The target was an ADP-ribosyltransferase exoenzyme from Methanimicrococcus blatticola, possibly a single domain of it.

Target sequence: MIDSAIEKSHVNVEQNIYRAVQDDDWLLEKYVGGIFCEKAFGSYSLKIENAMSYINPENPIIFRRLLNKNTKALYLDKSEYEILLPRNIENEIITIETVKILDYKTKMYTIEDKRVKK

Starting nanobody, numbered sequentially along the chain: QVQLQESGGGLVQPGGSLRLSCAASGTDLSLYLVGWYRQAPGKERELVASIESNGLPIYAESVEGRFTISRDNVKNTLYLQMNSLKPEDTAMYYCRDLYHNSWGQGTQVTVSS

The predicted pose of the binder on its target:
Amino acid sequence: MIDSAIEKSHVNVEQNIYRAVQDDDWLLEKYVGGIFCEKAFGSYSLKIENAMSYINPENPIIFRRLLNKNTKALYLDKSEYEILLPRNIENEIITIETVKILDYKTKMYTIEDKRVKK
Amino acid sequence: QVQLQESGGGLVQPGGSLRLSCAASGTDLSLYLVGWYRQAPGKERELVASIESNGLPIYAESVEGRFTISRDNVKNTLYLQMNSLKPEDTAMYYCRDLYHNSWGQGTQVTVSS
């Protein structure tokens, strides 16, 4: 059901979406060009401040995902700007940066689906 | 084709200010991630500031409180107001469209007494 709903939906413009993660110890290749797979459905937000509400304040980490238009995705919540991505996305790490977001010193990984490269 | 043209660099004394501009075409600053990067001699390019697609600015820790990023969506132009400049801010400053992996030619900022 969720897989079929995602296949029938897509983003209309290129945009970035955000997700807090609790730690990055599970990433085997923590460098630019590193590859990892998100096997489960990914719940992302269109607004970085919404994602920041879910950070671990002791270790703030954000995935910033670059979406190309026509990416399969399901918009879940208009008021929260939530997007659900399909399973089994293979990602490439594009940048790793330490930035200040809403008073948190935050590690930000910019990632992109390897199969949707331009 | 994305084209990015930086301007506004120059020589300035410590404590001074400069305002950089990046005129963009072939991209839409209201939709795409475009930000300011810099490269000091012998160093890698680093993020200075970006405006996320929802309008929230983010900054490198080294410039937070001193630099302000802004954009004019009508002119499709990105700005960087740089205040309280220090010698360590000396670098070539670039704007970059991350989605299209496009860079401008850069504008030199030199902070020297």

All structures and binding effects described here were computed, and none is an experimental result.

The first mutant, L33W in CDR1, improved predicted binding. Leucine had touched only target R64, whereas tryptophan lay against target N16, R64, R65, L66 and T110 and hydrogen-bonded to N16. Some neighbouring contacts were lost, but binder L31 gained a backbone hydrogen bond to target N16. The broad indole ring probably covered a surface that leucine could not span. This mutant became the baseline.

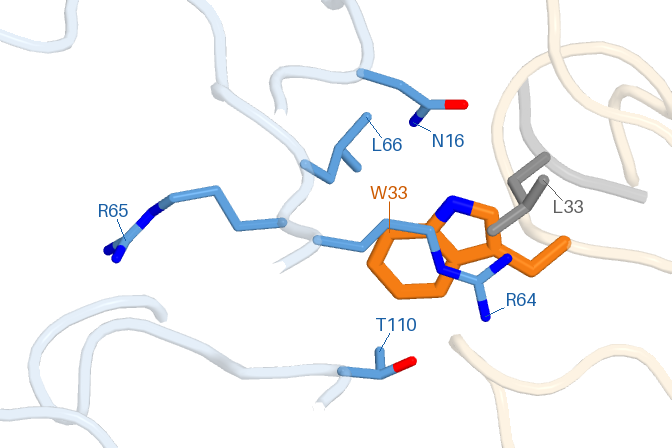
L33W beside target N16, R64, R65, L66 and T110, with the old side chain in gray, the new one in orange and target residues in blue. Each close-up shows one of several predicted models, with close polar atoms joined by dashes; the description keeps to bonds found in a majority of the models.

Y59S, in CDR2, also ranked higher and was carried forward. Tyrosine and serine both made a backbone-to-backbone hydrogen bond with target K100. The aromatic ring thus appeared dispensable, although the contacts did not explain the gain.

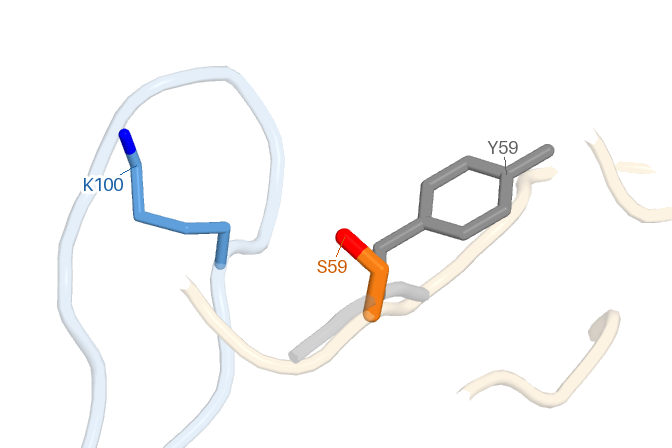
Y59S with target K100.

Y32L, in CDR1, was predicted to be severely damaging. The tyrosine had hydrogen-bonded to target E14 and rested against target L66, while the mutant could not be placed reliably on the target. Leucine has neither a hydroxyl nor an aromatic ring, and either loss may have mattered.

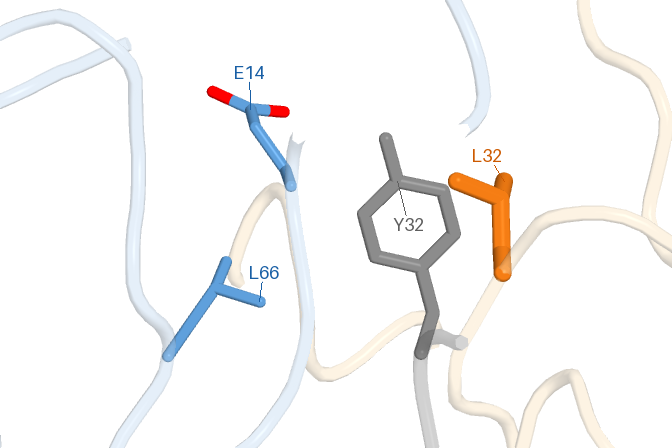
Y32L with target E14 and L66.

With L56N, in CDR2, predicted binding was greatly reduced. Leucine had sat against target I48 and L102, and the mutant gave no trustworthy model of the complex. Asparagine is similar in size but polar, so it was probably a poor partner for these two aliphatic side chains.

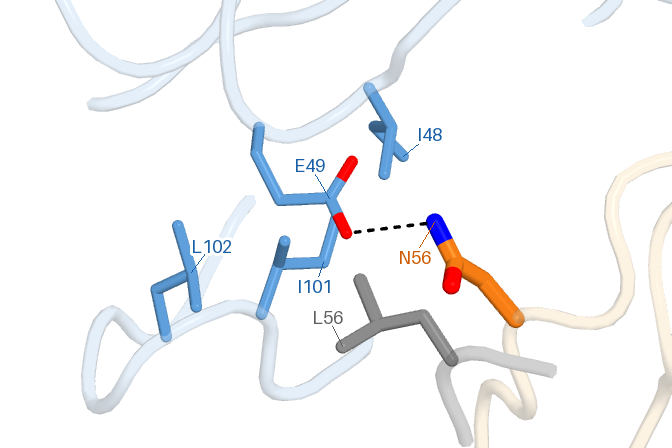
L56N with target I48, E49, I101 and L102.

L98V, in CDR3, was predicted to be helpful. Leucine had pressed against target T95 and T110, whereas the shorter valine only grazed these and target I94. Meanwhile, binder framework residue Y37 gained contact with target E97. Removing bulk may have let the surrounding surfaces settle together. The baseline now carried L33W+Y59S+L98V.

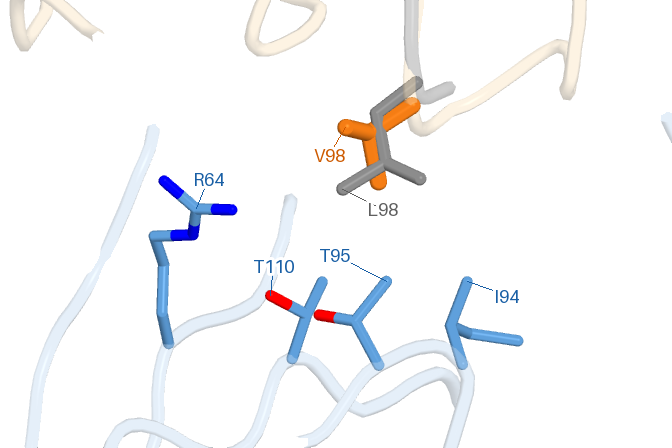
L98V with target R64, I94, T95 and T110.

Y32R ranked far below the baseline. Arginine replaced the hydrogen bond to target E14 with a salt bridge and still touched target L66. However, binder W33 lost its hydrogen bond to target N16, and binder L31 and L56 lost contact with target E14 and L102, respectively. Together with Y32L, this suggested that the rigid tyrosine helped organize the interface in a way that a complementary charge could not.

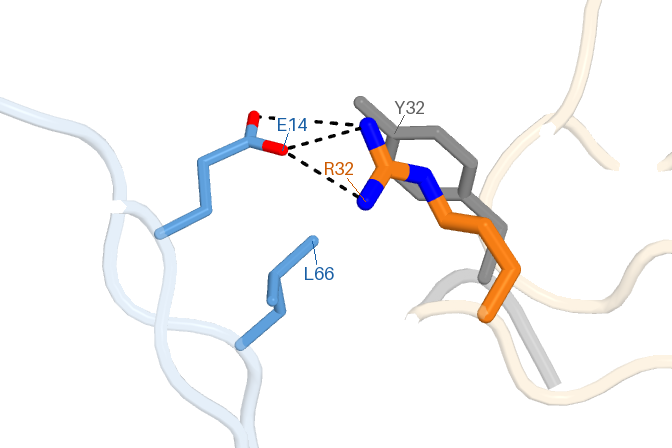
Y32R with target E14 and L66.

S59G left predicted binding essentially unchanged, and serine was retained. Glycine kept the backbone hydrogen bond with target K100, although binder E64 no longer rested against that lysine. The bond had now survived with three different residues, as expected for an interaction that needs no side chain.

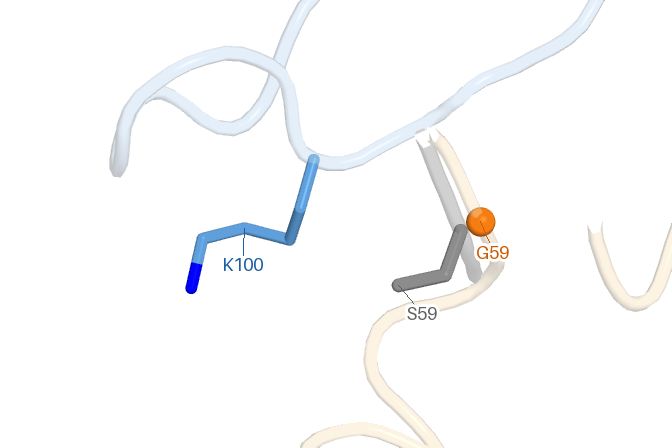
S59G with target K100.

Y32L, tried again on the current baseline, was once more predicted to be very harmful. No dependable binding mode emerged to replace the one in which tyrosine engaged target E14 and L66. The intervening swap at binder position 98 had evidently not made the tyrosine expendable.

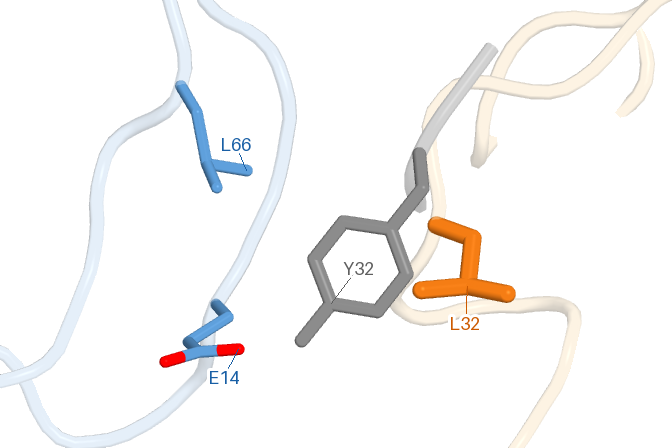
Y32L in the L33W+Y59S+L98V background, with target E14 and L66.

I58L, in CDR2, was predicted to be tolerated, ranking about level with the baseline, which kept isoleucine. Leucine preserved the contacts with target I101 and M108 and added target V99, while binder L56 lost contact with target I48. This hydrophobic patch seemed to accept either aliphatic isomer.

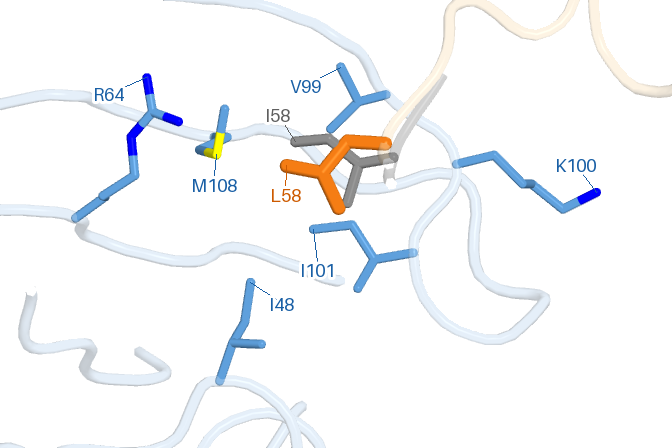
I58L with target I48, R64, V99, K100, I101 and M108.

For I58F, predicted binding was sharply reduced. Phenylalanine reached target I48 and V99 in addition to I101 and M108. Yet three other contacts disappeared: binder Y37 with target E97, binder L56 with target I48, and binder E61 with target K100. The ring was probably too bulky, gaining its own contacts at the expense of the wider fit.

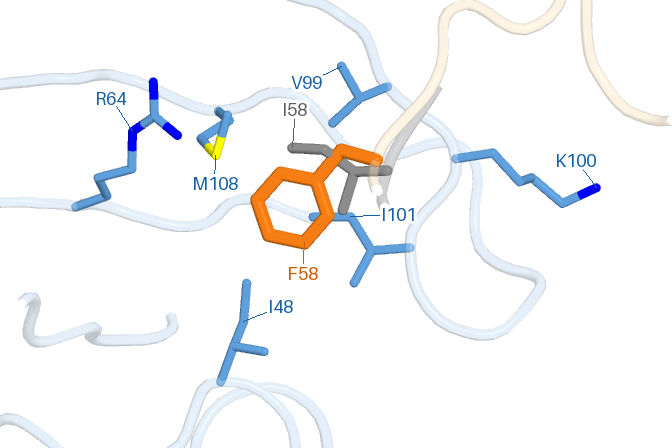
I58F with target I48, R64, V99, K100, I101 and M108.

S50F, also in CDR2, ranked much lower. Serine had only brushed target R64. Phenylalanine met target M108, and binder E52 gained contact with target I48, but binder I58 lost M108 and binder L56 lost both target I48 and L102. The ring appeared to displace hydrophobic residues that already served this patch well.

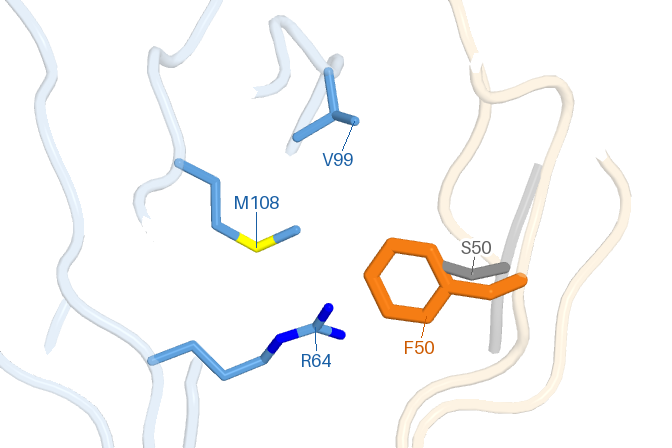
S50F with target R64, V99 and M108.

L31S, in CDR1, was predicted to be highly damaging. Leucine had lain against target E14, Q15 and L66, with its backbone hydrogen-bonded to target N16, whereas serine made no lasting contact. Farther away, binder I58 lost target M108 and binder E61 lost its close fit against target K100. A small polar residue probably could not anchor this part of the loop.

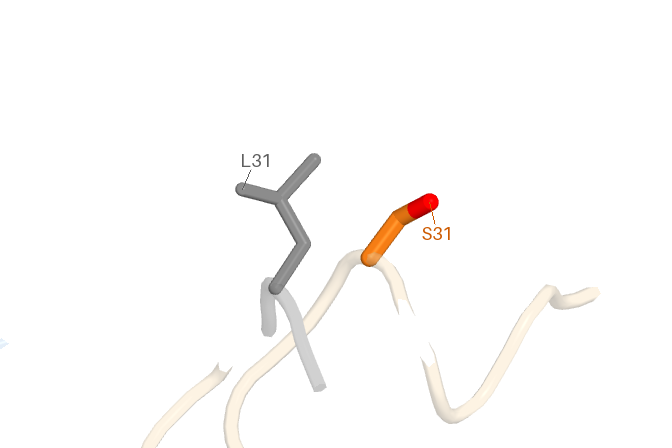
L31S, with the old binder laid onto the new pose and no target residue near enough to be drawn.

The I58E swap greatly reduced predicted binding. Where isoleucine had nestled against target I101 and M108, the mutant yielded no credible docked arrangement. Burying a carboxylate among nonpolar side chains is costly, which probably explained why glutamate fared so much worse than leucine.

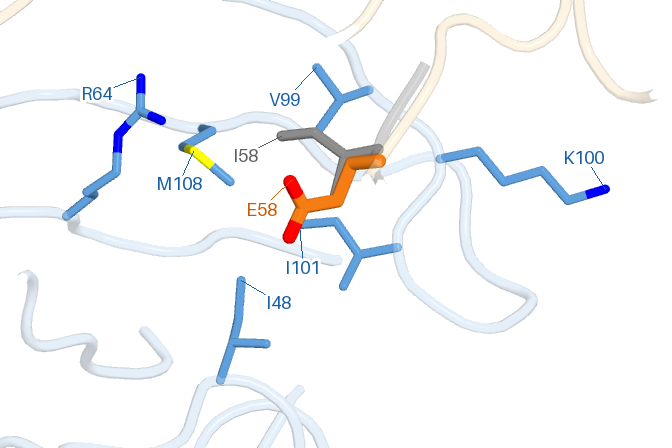
I58E with target I48, R64, V99, K100, I101 and M108.

L31V ranked lower than the baseline, though less drastically than L31S. Valine kept the backbone hydrogen bond to target N16 but lost leucine's contacts with target E14, Q15 and L66. Hydrophobic character alone seemed insufficient without leucine's reach.

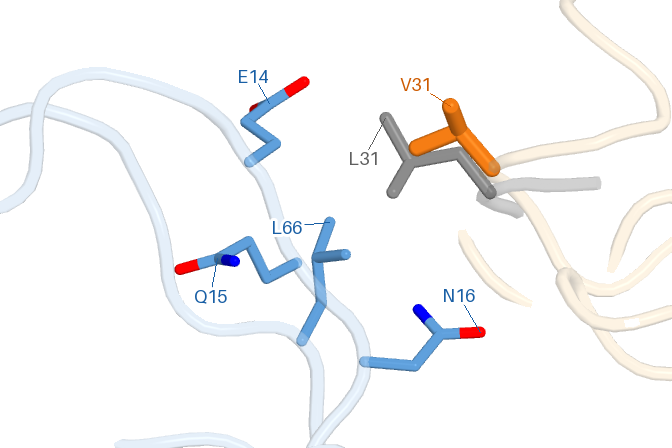
L31V with target E14, Q15, N16 and L66.

L31P was predicted to be strongly harmful. Proline kept none of leucine's steady contacts, including the backbone hydrogen bond. Binder E52 and S53 formed new hydrogen bonds with target N16, but binder W33 no longer lay against that residue, binder N54 lost its bond to target E49, and binder L56 left target L102. Proline is short, restricts the backbone and lacks an amide hydrogen, any of which could have unsettled the loop.

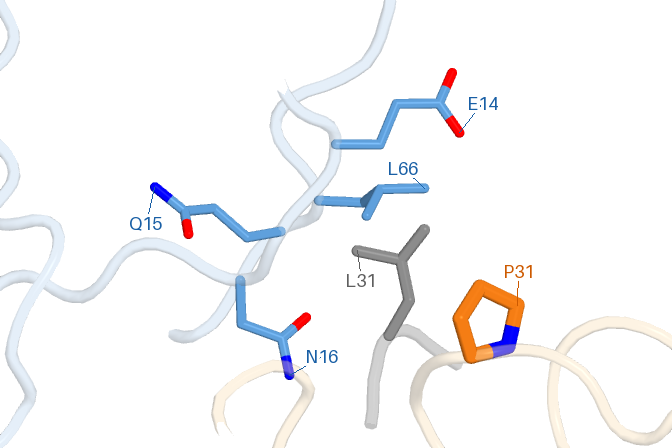
L31P with target E14, Q15, N16 and L66.

V98F ranked far lower than the baseline. Valine had made only light contact with target I94, T95 and T110, and the phenylalanine mutant could not be positioned with any certainty. Since valine had also outranked leucine, space at this site was probably limited.

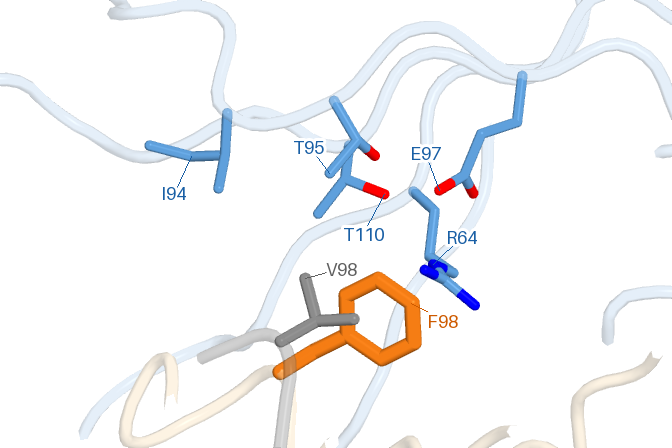
V98F laid onto the earlier design's pose, with target R64, I94, T95, E97 and T110.

With Y99Q, in CDR3, predicted binding was substantially reduced. Tyrosine had rested against target L66 and K118 and hydrogen-bonded to target N68. Glutamine kept only the L66 contact and bonded to target N16 instead. Binder W33 lost both its bond to N16 and its contact with L66, and binder L56 lost target I48. Glutamine may have competed with the tryptophan while failing to replace the aromatic surface.

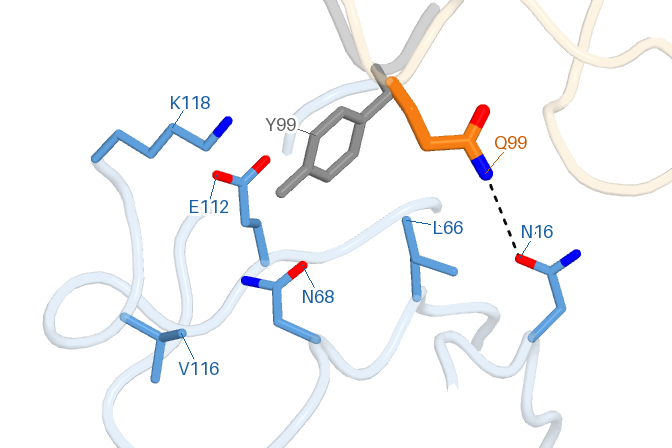
Y99Q with target N16, L66, N68, E112, V116 and K118.

The best design was L33W+Y59S+L98V, which ranked far above the starting nanobody and had a confidently predicted interface.

Final sequence: QVQLQESGGGLVQPGGSLRLSCAASGTDLSLYWVGWYRQAPGKERELVASIESNGLPISAESVEGRFTISRDNVKNTLYLQMNSLKPEDTAMYYCRDVYHNSWGQGTQVTVSS

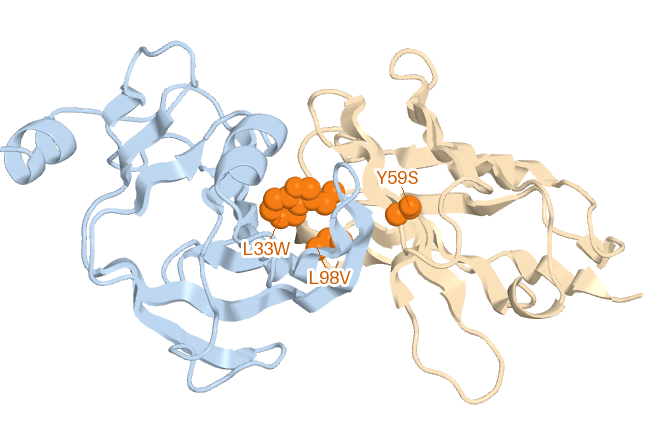
The whole final complex, with the target in pale blue, the binder in pale orange and side chains that differ from the start as orange spheres.

Overall, the predictions favored large, well-fitted side chains around target E14, N16 and L66. These were leucine at binder position 31, tryptophan at 33, and tyrosines at 32 and 99, which combined ring contacts with hydrogen bonds to target E14 and N68, respectively. The hydrophobic patch of target I48, I101, L102 and M108 was best served by medium aliphatic residues: leucine at binder position 56 and isoleucine or leucine at 58. Small residues were preferred at binder positions 50 (serine), 98 (valine) and 59 (serine or glycine), where the backbone supplied the bond to target K100.

The modelled interface also included salt bridges from binder E52, E61 and E64 to target R64, K105 and K100, respectively. Binder Y37, E52 and N54 hydrogen-bonded to target E97, Y18 and E49, and binder L47 lay against target E97 and V99. None of these binder positions was varied, so their individual importance remained untested.

The predictions disfavored shortening binder L31, replacing the tyrosines at 32 or 99 with the non-aromatic residues tried, placing polar or charged groups at 56 or 58, and introducing phenylalanine at 50, 58 or 98. A new contact or salt bridge tended not to help when established contacts were lost along with it.